# Single and combined edits in a nanobody aimed at an AsnC/Lrp ligand-binding domain

The most distinctive feature of this target site is an exposed tryptophan in a loop just past the end of a helix, with a second tryptophan on the helix itself. Large aromatic surfaces like these offer a binder something to pack against, while the charged and polar residues around them restrict what else can sit nearby. The target is a bacterial transcription regulator AsnC/Lrp ligand-binding domain-containing protein, and the sequence shown may be one domain of it. The binder is a nanobody, a single antibody domain that makes contact mostly through three loops, CDR1, CDR2 and CDR3.

Target sequence: MATLPDKKQDFQWGVWVWIKWKPGAPEGAWNHWKSLSEVKQAWSTSGQWDCALWVDVQDPEAVEQFVWKEIRSNSWVEKTDTNWAKKWW

Starting nanobody sequence: QVQLQESGGGLVQAGGSLRLSCAASGSISSFFAVDWDRQAPGKQRELVATISGSGFTAYADSVKGRFTISRDNAKNTVYLQMNSLKPEDTAVYYCNAKEPRSSTSEKDYWGQGTQVTVSS

A model of the two together, with the target as the first chain:
């Protein structure tokens, strides 16, 4: 069972990173992201974004570095958006 | 300020190999990604291969298994090893280096291109 973060209590803030691929992105372009311990979930999505990652990084400066170094460094990534989020229940 | 110069192109028979080089006038360690793109006559430019600052690589499906991108930080050079070349690989190949400009944007540097021609 997961430890509740607050007491760290029930839920910590986390980060969604939304990703749009360039046209022609190759099959498996996301494979590197599977090996990153910070990436806890990855989802295909509909709408204006192609996928979303749930990223467990708590420091805002570290989130920015992570997105640049590990996500945007894949040149098939056209754009990203970073959203802090906290689970209600 | 940063300049990129491609070299290593030329004419080669189908099935042959070429190695392209992209030499930078500054340190390539400051770029978070370096790419090879290509543009054939009458076609749109396409991303062929990318290498990140941490060394991760990705390839377009059309070249996967035949092309290998690599970098040598000491020589400030990125390479594209092209094996099993096909006439369809005929294009001008461009090097593109990406440098952070702000927290949300980057600056692209482009070389002049090198011609690769693969004859049947």
């Amino acid at each position: 069972m997961a430890t509740l973060p607050d007491k760290k209590q029930d839920f910590q803030w986390g980060v969604w990173v939304w990703i749009k691929w360039k046209p022609g992105a190759p099959e498996g372009a996301w494979n590197h992201w599977k090996s990153l311990s910070e990436v806890k979930q990855a989802w295909s999505t509909s709408g204006q974004w192609d996928c979303a990652l749930w990223v467990d990084v708590q420091d805002p400066e570290a989130v920015e570095q992570f997105v640049w170094k590990e996500i945007r460094s894949n040149s098939w990534v056209e754009k990203t958006d970073t959203n802090w989020a906290k689970k209600w229940w | 300020q940063v300049q990129l110069q491609e070299s290593g192109g030329g004419l080669v028979q189908a099935g042959g190999s070429l190695r392209l080089s992209c030499a930078a006038s500054g340190s390539i360690s400051s770029f978070f990604a370096v790419d090879w793109d290509r543009q054939a006559p009458g076609k749109q430019r396409e991303l062929v291969a990318t290498i990140s600052g941490s060394g991760f690589t990705a390839y377009a499906d059309s070249v996967k298994g035949r092309f290998t991108i690599s970098r040598d930080n000491a020589k400030n050079t990125v390479y594209l090893q092209m094996n099993s070349l096909k006439p369809e690989d005929t294009a001008v190949y461009y090097c593109n280096a990406k440098e952070p400009r702000s927290s949300t944007s980057e600056k692209d540097y482009w070389g002049q291109g090198t011609q690769v021609t693969v004859s049947s």

Residues are numbered sequentially along each chain, not by an antibody scheme. Structures and outcomes here are all computed, so they are a model's reasonable estimates and not laboratory measurements.

The loop tryptophan is W76 of the target and the helical one is W68. Around W68 lie E64, K69, E70, R72 and S73; around W76 lie N74, S75 and the P26–G28 loop, with A29 and H32 on a neighboring helix. In the starting model, the binder's CDR1 residue F32 rests against W68, R72 and S73. Its CDR2 covers the W76 side: T50 hydrogen-bonds to S75, and A58 touches W76. From CDR3, E106 sits on W68 and forms a salt bridge with R72, while the backbone of T104 hydrogen-bonds to R72. Framework residues L47, A60, D61 and K64 complete the W76 edge. Each variant below is compared with the best design so far.

## E106P

E106 lies in CDR3, and this edit replaces its acidic side chain with proline. The variant ranks far lower than the best design so far, which stays unchanged. In that design, E106 packs against the target's W68 and pairs with the positive charge of R72. The model offers no trustworthy placement for P106, so its new contacts cannot be read. A likely reason for the drop is that proline has no charge to offer R72.

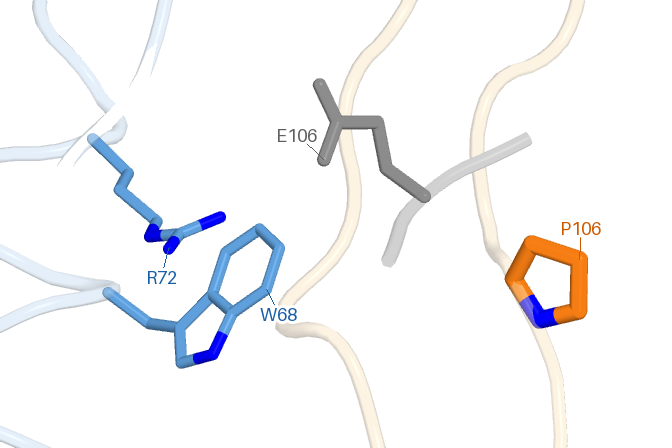
Close-up of E106P with target residues W68 and R72 (old side chain gray, new one orange, target blue). The close-ups each come from a single predicted structure, whose polar contacts are dashed; the text counts only contacts that most of the models share.

## S105N

S105, next to E106 in CDR3, becomes asparagine, which is larger but still polar. The calculation disfavors the variant by a plain margin, and the serine is kept. S105 only grazes W68 and R72 of the target, and N105 makes no lasting contact in the model. Nearby, the binder's F32 gains K69 as a neighbor but loses R72. The extra polar bulk seems to find no partner, though these small shifts do not fully explain the result.

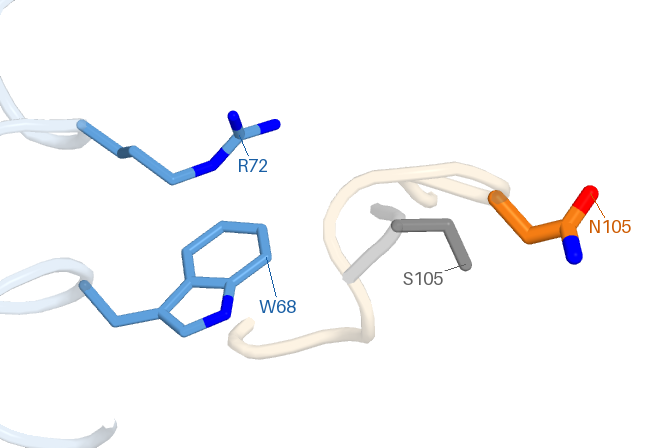
Close-up of S105N with target residues W68 and R72.

## T50V + A58D + S105N

Two CDR2 edits join one in CDR3: T50 becomes valine, A58 becomes aspartate and S105 becomes asparagine. Together they rank far lower, and none is carried forward. Before the edits, T50 hydrogen-bonds to the target's S75 and also touches W76, A58 lies against W76, and S105 makes only marginal contact. No reliable pose emerges for the variant. Valine cannot make the threonine's side-chain hydrogen bond, and aspartate puts a charge beside an aromatic ring; either could contribute, but the combination does not separate them.

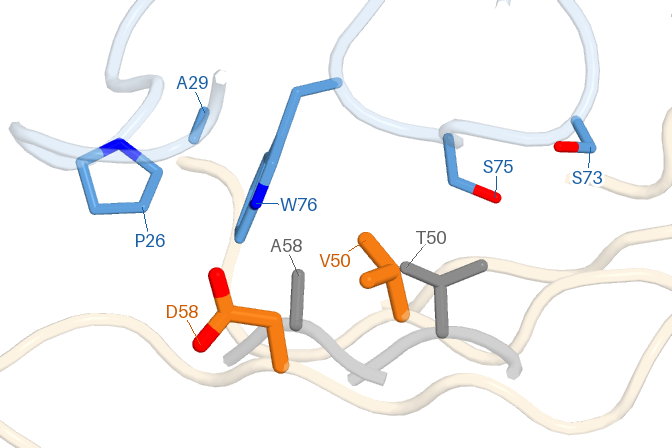
Close-up of T50V and A58D with target residues P26, A29, S73, S75 and W76.

## S103P

S103 sits in CDR3, beside the target's E64, and this edit makes it proline. The variant falls far below the best design so far, which is retained. The serine's modelled contact with E64 is modest, and the prediction does not settle on a position for P103. Proline restricts the backbone, so a plausible inference is that the loop can no longer adopt the shape it needs here.

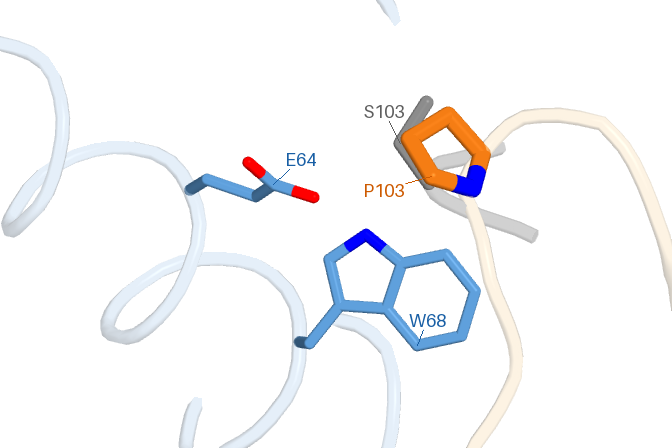
Close-up of S103P with target residues E64 and W68.

## F32W + S54G + S105I

This variant changes all three CDRs: F32 to tryptophan in CDR1, S54 to glycine in CDR2 and S105 to isoleucine in CDR3. It ranks far lower, so the three original residues remain. F32 is the substantial contact of the three, lying against W68, R72 and S73 of the target. S54 makes only slight contact with K69 and E70, and S105 with W68 and R72. The model cannot place the edited binder with confidence. The larger tryptophan may not fit where phenylalanine does, but the other two edits could share the blame.

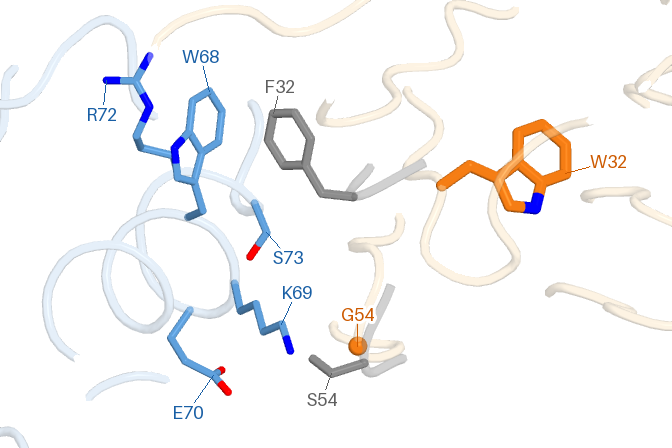
Close-up of F32W and S54G, the variant laid onto the earlier design's pose, with target residues W68, K69, E70, R72 and S73.

## F56I

F56 is in CDR2, and this edit exchanges its aromatic ring for the branched aliphatic side chain of isoleucine. The variant is strongly disfavored by the calculation, and F56 stays. In the best design so far, the ring rests against H32 of the target. With I56, the predicted binding position is too uncertain to interpret. Isoleucine is hydrophobic too, so the loss probably reflects the missing aromatic ring beside H32 and not a change in polarity.

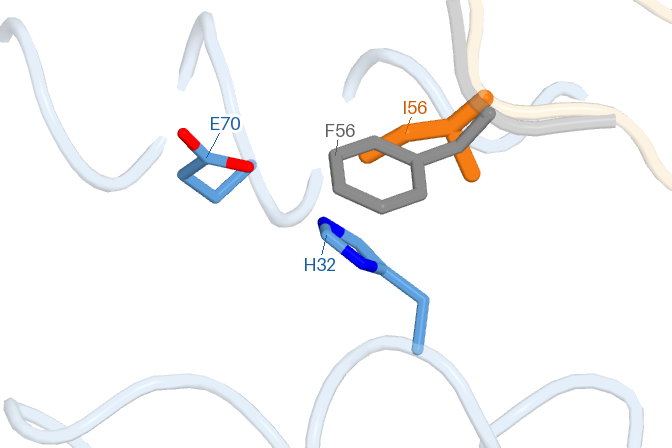
Close-up of F56I, the variant laid onto the earlier design's pose, with target residues H32 and E70.

## S105W

Here S105 in CDR3 becomes tryptophan, the largest side chain available. The variant ranks lower, and the best design so far keeps its serine. S105 makes slight contact with W68 and R72, whereas W105 holds no consistent contact with the target at all. A large hydrophobic side chain without a partner is likely to be a cost, since it stays exposed without adding to the interface.

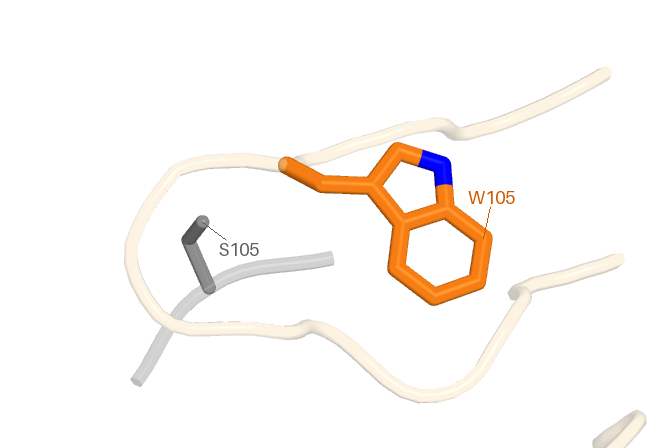
Close-up of S105W, the old binder laid onto the new pose, with no target residue close enough to be drawn.

## S52L

S52 in CDR2 is replaced by leucine, which is both larger and hydrophobic. The result is a far lower rank, and the edit is not adopted. The small serine sits against S73 of the target. No dependable pose is available for L52, so its contacts remain unknown. The simplest inference is that leucine is too bulky, or too greasy, for a spot where two small polar residues meet.

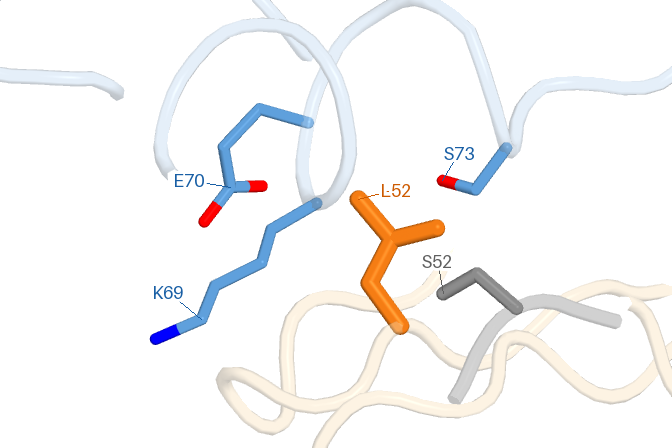
Close-up of S52L with target residues K69, E70 and S73.

## S54R + T104A + S105R

One edit falls in CDR2, S54 to arginine, and two in CDR3, T104 to alanine and S105 to arginine. The variant ranks far lower, leaving the best design so far as it was. S54 and S105 start with only slight contacts, to K69 and E70 and to W68 and R72 respectively, while the backbone of T104 hydrogen-bonds to R72. The new arrangement is not predicted reliably. Two added positive charges near K69 and R72 may repel them, but the effect of T104A cannot be separated out.

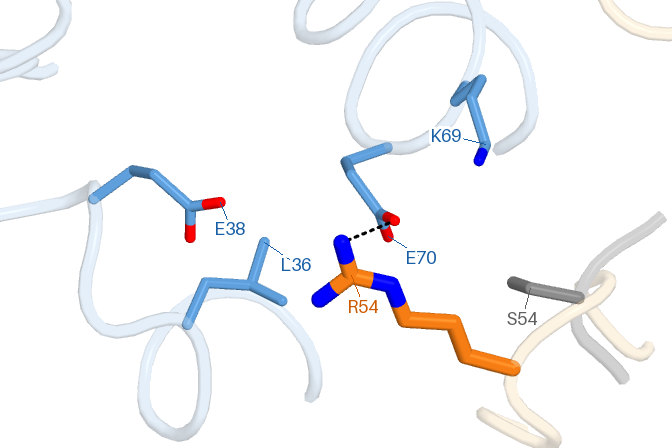
Close-up of S54R with target residues L36, E38, K69 and E70.

## F32L + K98F + S103P

This variant combines F32 to leucine in CDR1 with K98 to phenylalanine and S103 to proline in CDR3. It ranks far lower, and all three edits are dropped. F32 had covered W68, R72 and S73 of the target, K98 had sat close to the like charge of K22, and S103 had touched E64. The model finds no convincing pose for the edited binder. S103P alone also ranks far lower, so it could account for much of this result; what the other two edits add is unresolved.

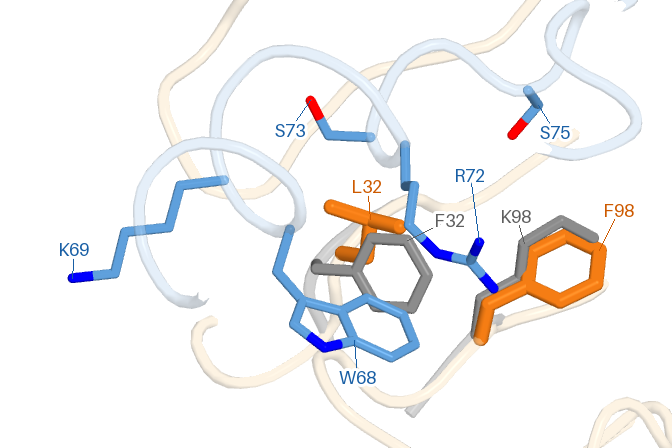
Close-up of F32L and K98F, the variant laid onto the earlier design's pose, with target residues W68, K69, R72, S73 and S75.

## A58L

A58, in CDR2, becomes leucine, a larger hydrophobic side chain. The variant ranks higher and becomes the best design so far, so L58 is carried forward. Alanine reaches only W76 of the target; leucine covers W76 and also P26 and A29. The binder's D61 additionally gains a side-chain hydrogen bond to the backbone of E27. The likely reason is a better-filled hydrophobic patch around the loop tryptophan.

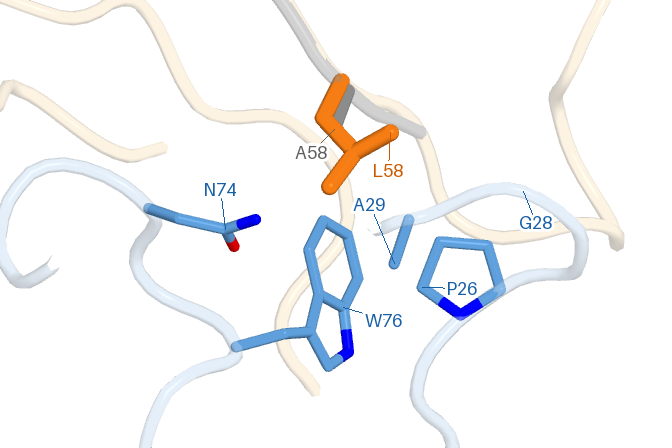
Close-up of A58L with target residues P26, G28, A29, N74 and W76.

## K98T

With L58 in place, K98 in CDR3 is changed to threonine, which is shorter and uncharged. This ranks lower, and the lysine stays. K98 lies near the target's K22, a like-charge pairing that might seem worth removing, yet T98 makes no lasting contact of its own. S103 gains a hydrogen bond to E64 and E106 a salt bridge with R72, but A33 loses S73, L58 loses P26, and T104 loses its backbone hydrogen bond to R72. Relief of the charge clash evidently does not outweigh the rest, though the mixed contacts do not show why.

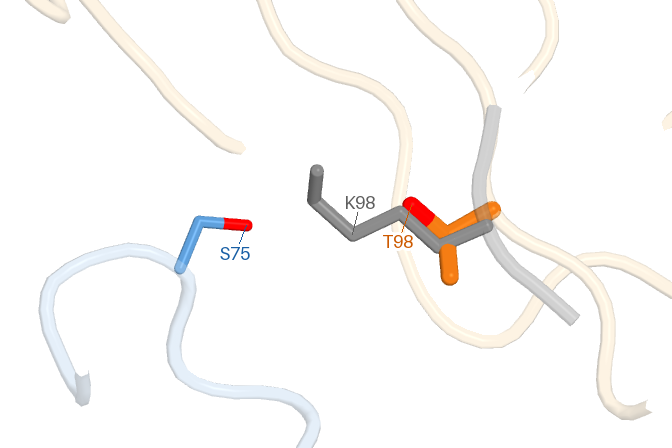
Close-up of K98T with target residue S75.

## F32S + S54A + S105Q

F32 in CDR1 becomes serine, S54 in CDR2 becomes alanine and S105 in CDR3 becomes glutamine. The calculation places the variant lower, and the best design so far is unchanged. S32 keeps S73 but gives up W68 and R72 of the target. A54 holds no steady contact, and Q105 only skims W68. CDR3 gains a backbone hydrogen bond from S102 to W68 and contact between S103 and E64, while A33 loses S73 and T104 loses its bond to R72. The missing aromatic surface at position 32 is a plausible cause, but not an isolated one.

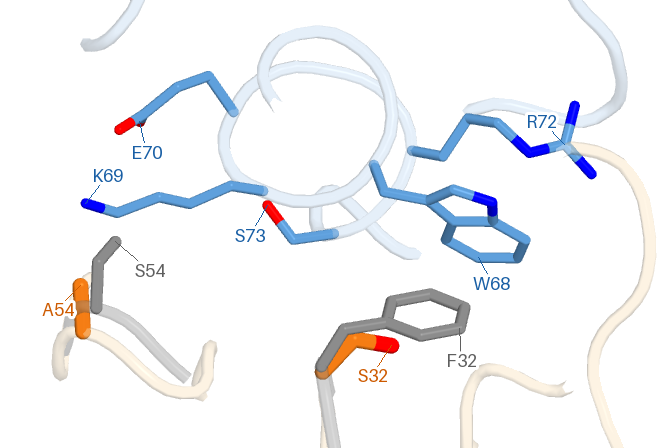
Close-up of F32S and S54A with target residues W68, K69, E70, R72 and S73.

## S103G

S103 in CDR3 becomes glycine, which removes its side chain. The variant ranks about the same, and the serine is retained. In the current best design, the backbone of S103 hydrogen-bonds to W68 of the target, and G103 makes the same bond. Since that interaction does not depend on the side chain, it is reasonable that losing the hydroxyl matters little.

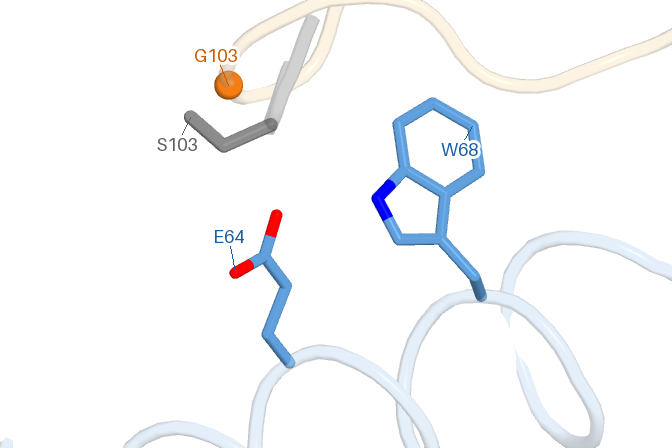
Close-up of S103G with target residues E64 and W68.

## S54H + P100V + E106V

This variant places histidine at position 54 in CDR2 and valine at both 100 and 106 in CDR3. It ranks far lower, and no edit is kept. H54 settles against the target's K69, a fuller contact than the serine had. V100, however, makes only slight contact with W68 where P100 packed against it, while V106 still touches W68. T104 loses its backbone hydrogen bond to R72, and K98 moves away from K22. Valine also removes the negative charge of E106 near R72, a possible cause among three combined edits.

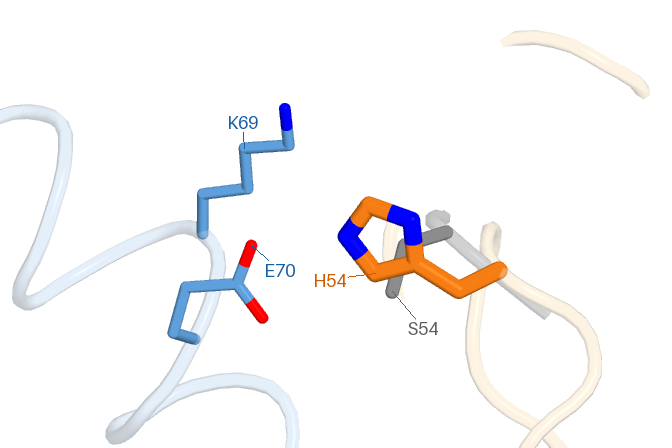
Close-up of S54H with target residues K69 and E70.

## S103L

S103 is changed again, this time to leucine, adding hydrophobic bulk in CDR3. The rank is essentially level, so the best design so far stands. The serine's backbone hydrogen bond to W68 is absent, and L103 instead lies against E64 of the target. At the far edge, D61 loses its bond to the backbone of E27. The new contact may roughly offset what is lost, consistent with a position that tolerates different side chains.

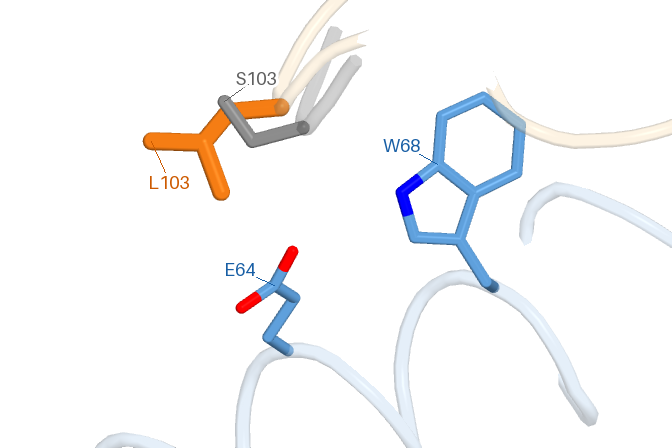
Close-up of S103L with target residues E64 and W68.

## F32K

F32 in CDR1 becomes lysine, a long, positively charged side chain. The variant ranks far lower, and phenylalanine remains. K32 still touches W68 of the target but no longer reaches R72 or S73, and the whole binder shifts. A33 loses S73, P100 loses W68, and T104 loses its backbone hydrogen bond to R72. The likely problem is a positive charge introduced close to K69 and R72, which are positive as well.

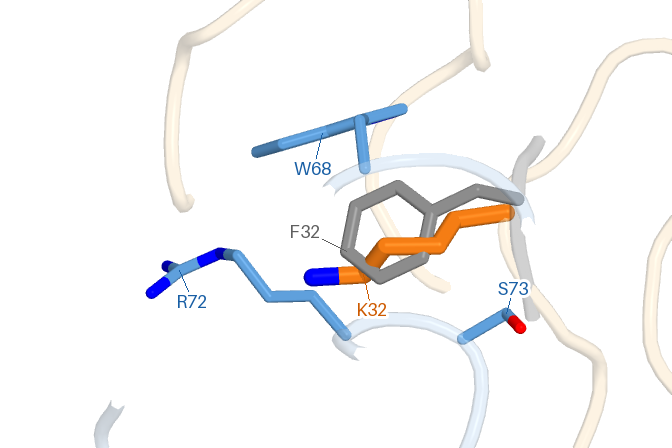
Close-up of F32K with target residues W68, R72 and S73.

## F32N

At the same CDR1 position, F32 becomes asparagine, which is polar and uncharged. The calculation puts the variant about level with the best design so far, and F32 is kept. N32 exchanges the ring's broad contact for a side-chain hydrogen bond to the backbone of W68, and it still touches S73 of the target. A33 loses S73, L58 loses P26, and D61 loses its bond to E27. The new hydrogen bond plausibly compensates for the lost aromatic contact.

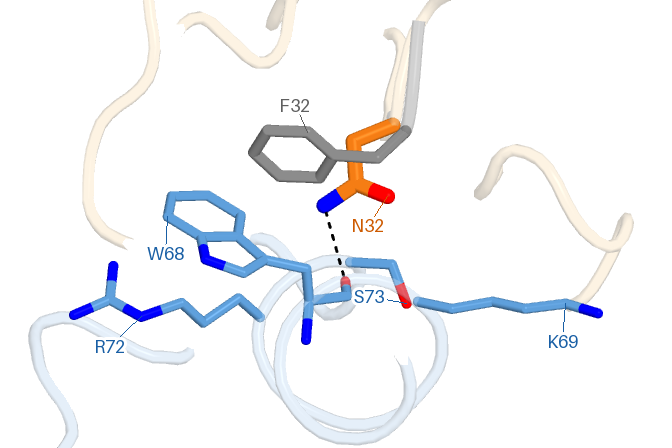
Close-up of F32N with target residues W68, K69, R72 and S73.

## S54T + R101L + D108Q

S54 in CDR2 becomes threonine, while in CDR3 R101 becomes leucine and D108 becomes glutamine. The variant ranks higher and becomes the best design so far, with all three edits carried forward beside A58L. T54 packs against K69 of the target, where serine made only slight contact. Neither position 101 nor 108 has a steady target contact before or after. K98, still near K22, gains a hydrogen bond to S75. The extra methyl group of threonine may help at position 54, but the three edits were not tested apart.

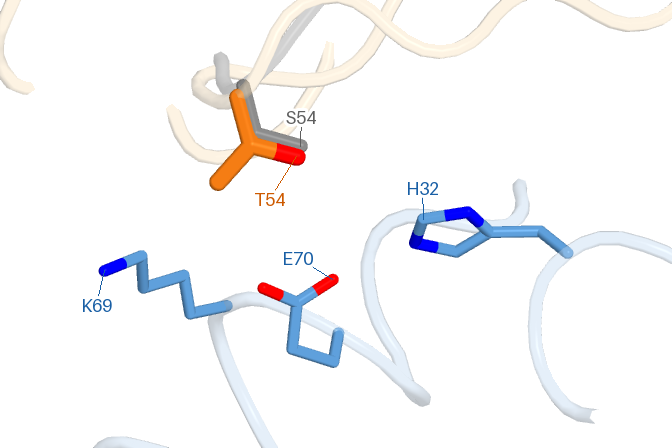
Close-up of S54T with target residues H32, K69 and E70.

## The final design

The last variant is the best overall. It carries A58L, S54T, R101L and D108Q, and it ranks far higher than the starting design.

Final nanobody sequence: QVQLQESGGGLVQAGGSLRLSCAASGSISSFFAVDWDRQAPGKQRELVATISGTGFTLYADSVKGRFTISRDNAKNTVYLQMNSLKPEDTAVYYCNAKEPLSSTSEKQYWGQGTQVTVSS

Its interface is predicted with moderate confidence. F32, P100 and E106 gather on W68, while L47, T50, L58 and A60 surround W76. T54 covers K69, and F56 now touches S73 and N74 as well as H32. D35, T50 and K98 hydrogen-bond to S75, and D61 and K64 to the backbone of E27.

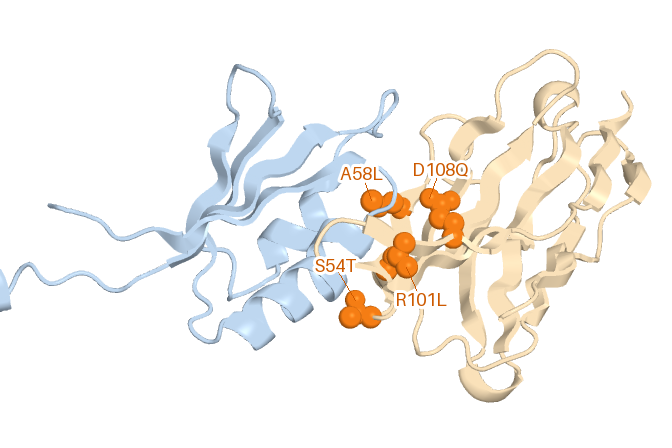
The whole final complex, target pale blue and binder pale orange, with the side chains that differ from the start as orange spheres.

## What this target wants from a binder

The predictions favor a binder that covers both tryptophans and respects the positive charges beside the helix. Around W76, position 58 wants a hydrophobic side chain larger than alanine: leucine ranks higher alone, while aspartate appears only in a combination that ranks far lower. Position 56 favors phenylalanine over isoleucine beside H32, and position 52 favors a small serine over leucine. At position 50, threonine's bond to S75 looks worth keeping, although valine was tried only alongside other edits.

Near W68, position 32 accepts phenylalanine or asparagine about equally, but not lysine; tryptophan, leucine and serine fared worse only in combinations. Position 54 may benefit from threonine, with the same doubt. Position 106 favors glutamate: proline alone ranks far lower, and valine does so in company. Position 105 is best left as serine, since no replacement helped, alone or combined.

Elsewhere in CDR3, position 103 tolerates serine, glycine or leucine but not proline. Lysine at 98 is preferred to threonine despite its nearness to K22, a reminder that one unfavorable pairing does not decide a position. D35, L47, A60, D61 and K64 also line the modelled interface, but they were never varied, so their importance remains an inference from contacts alone.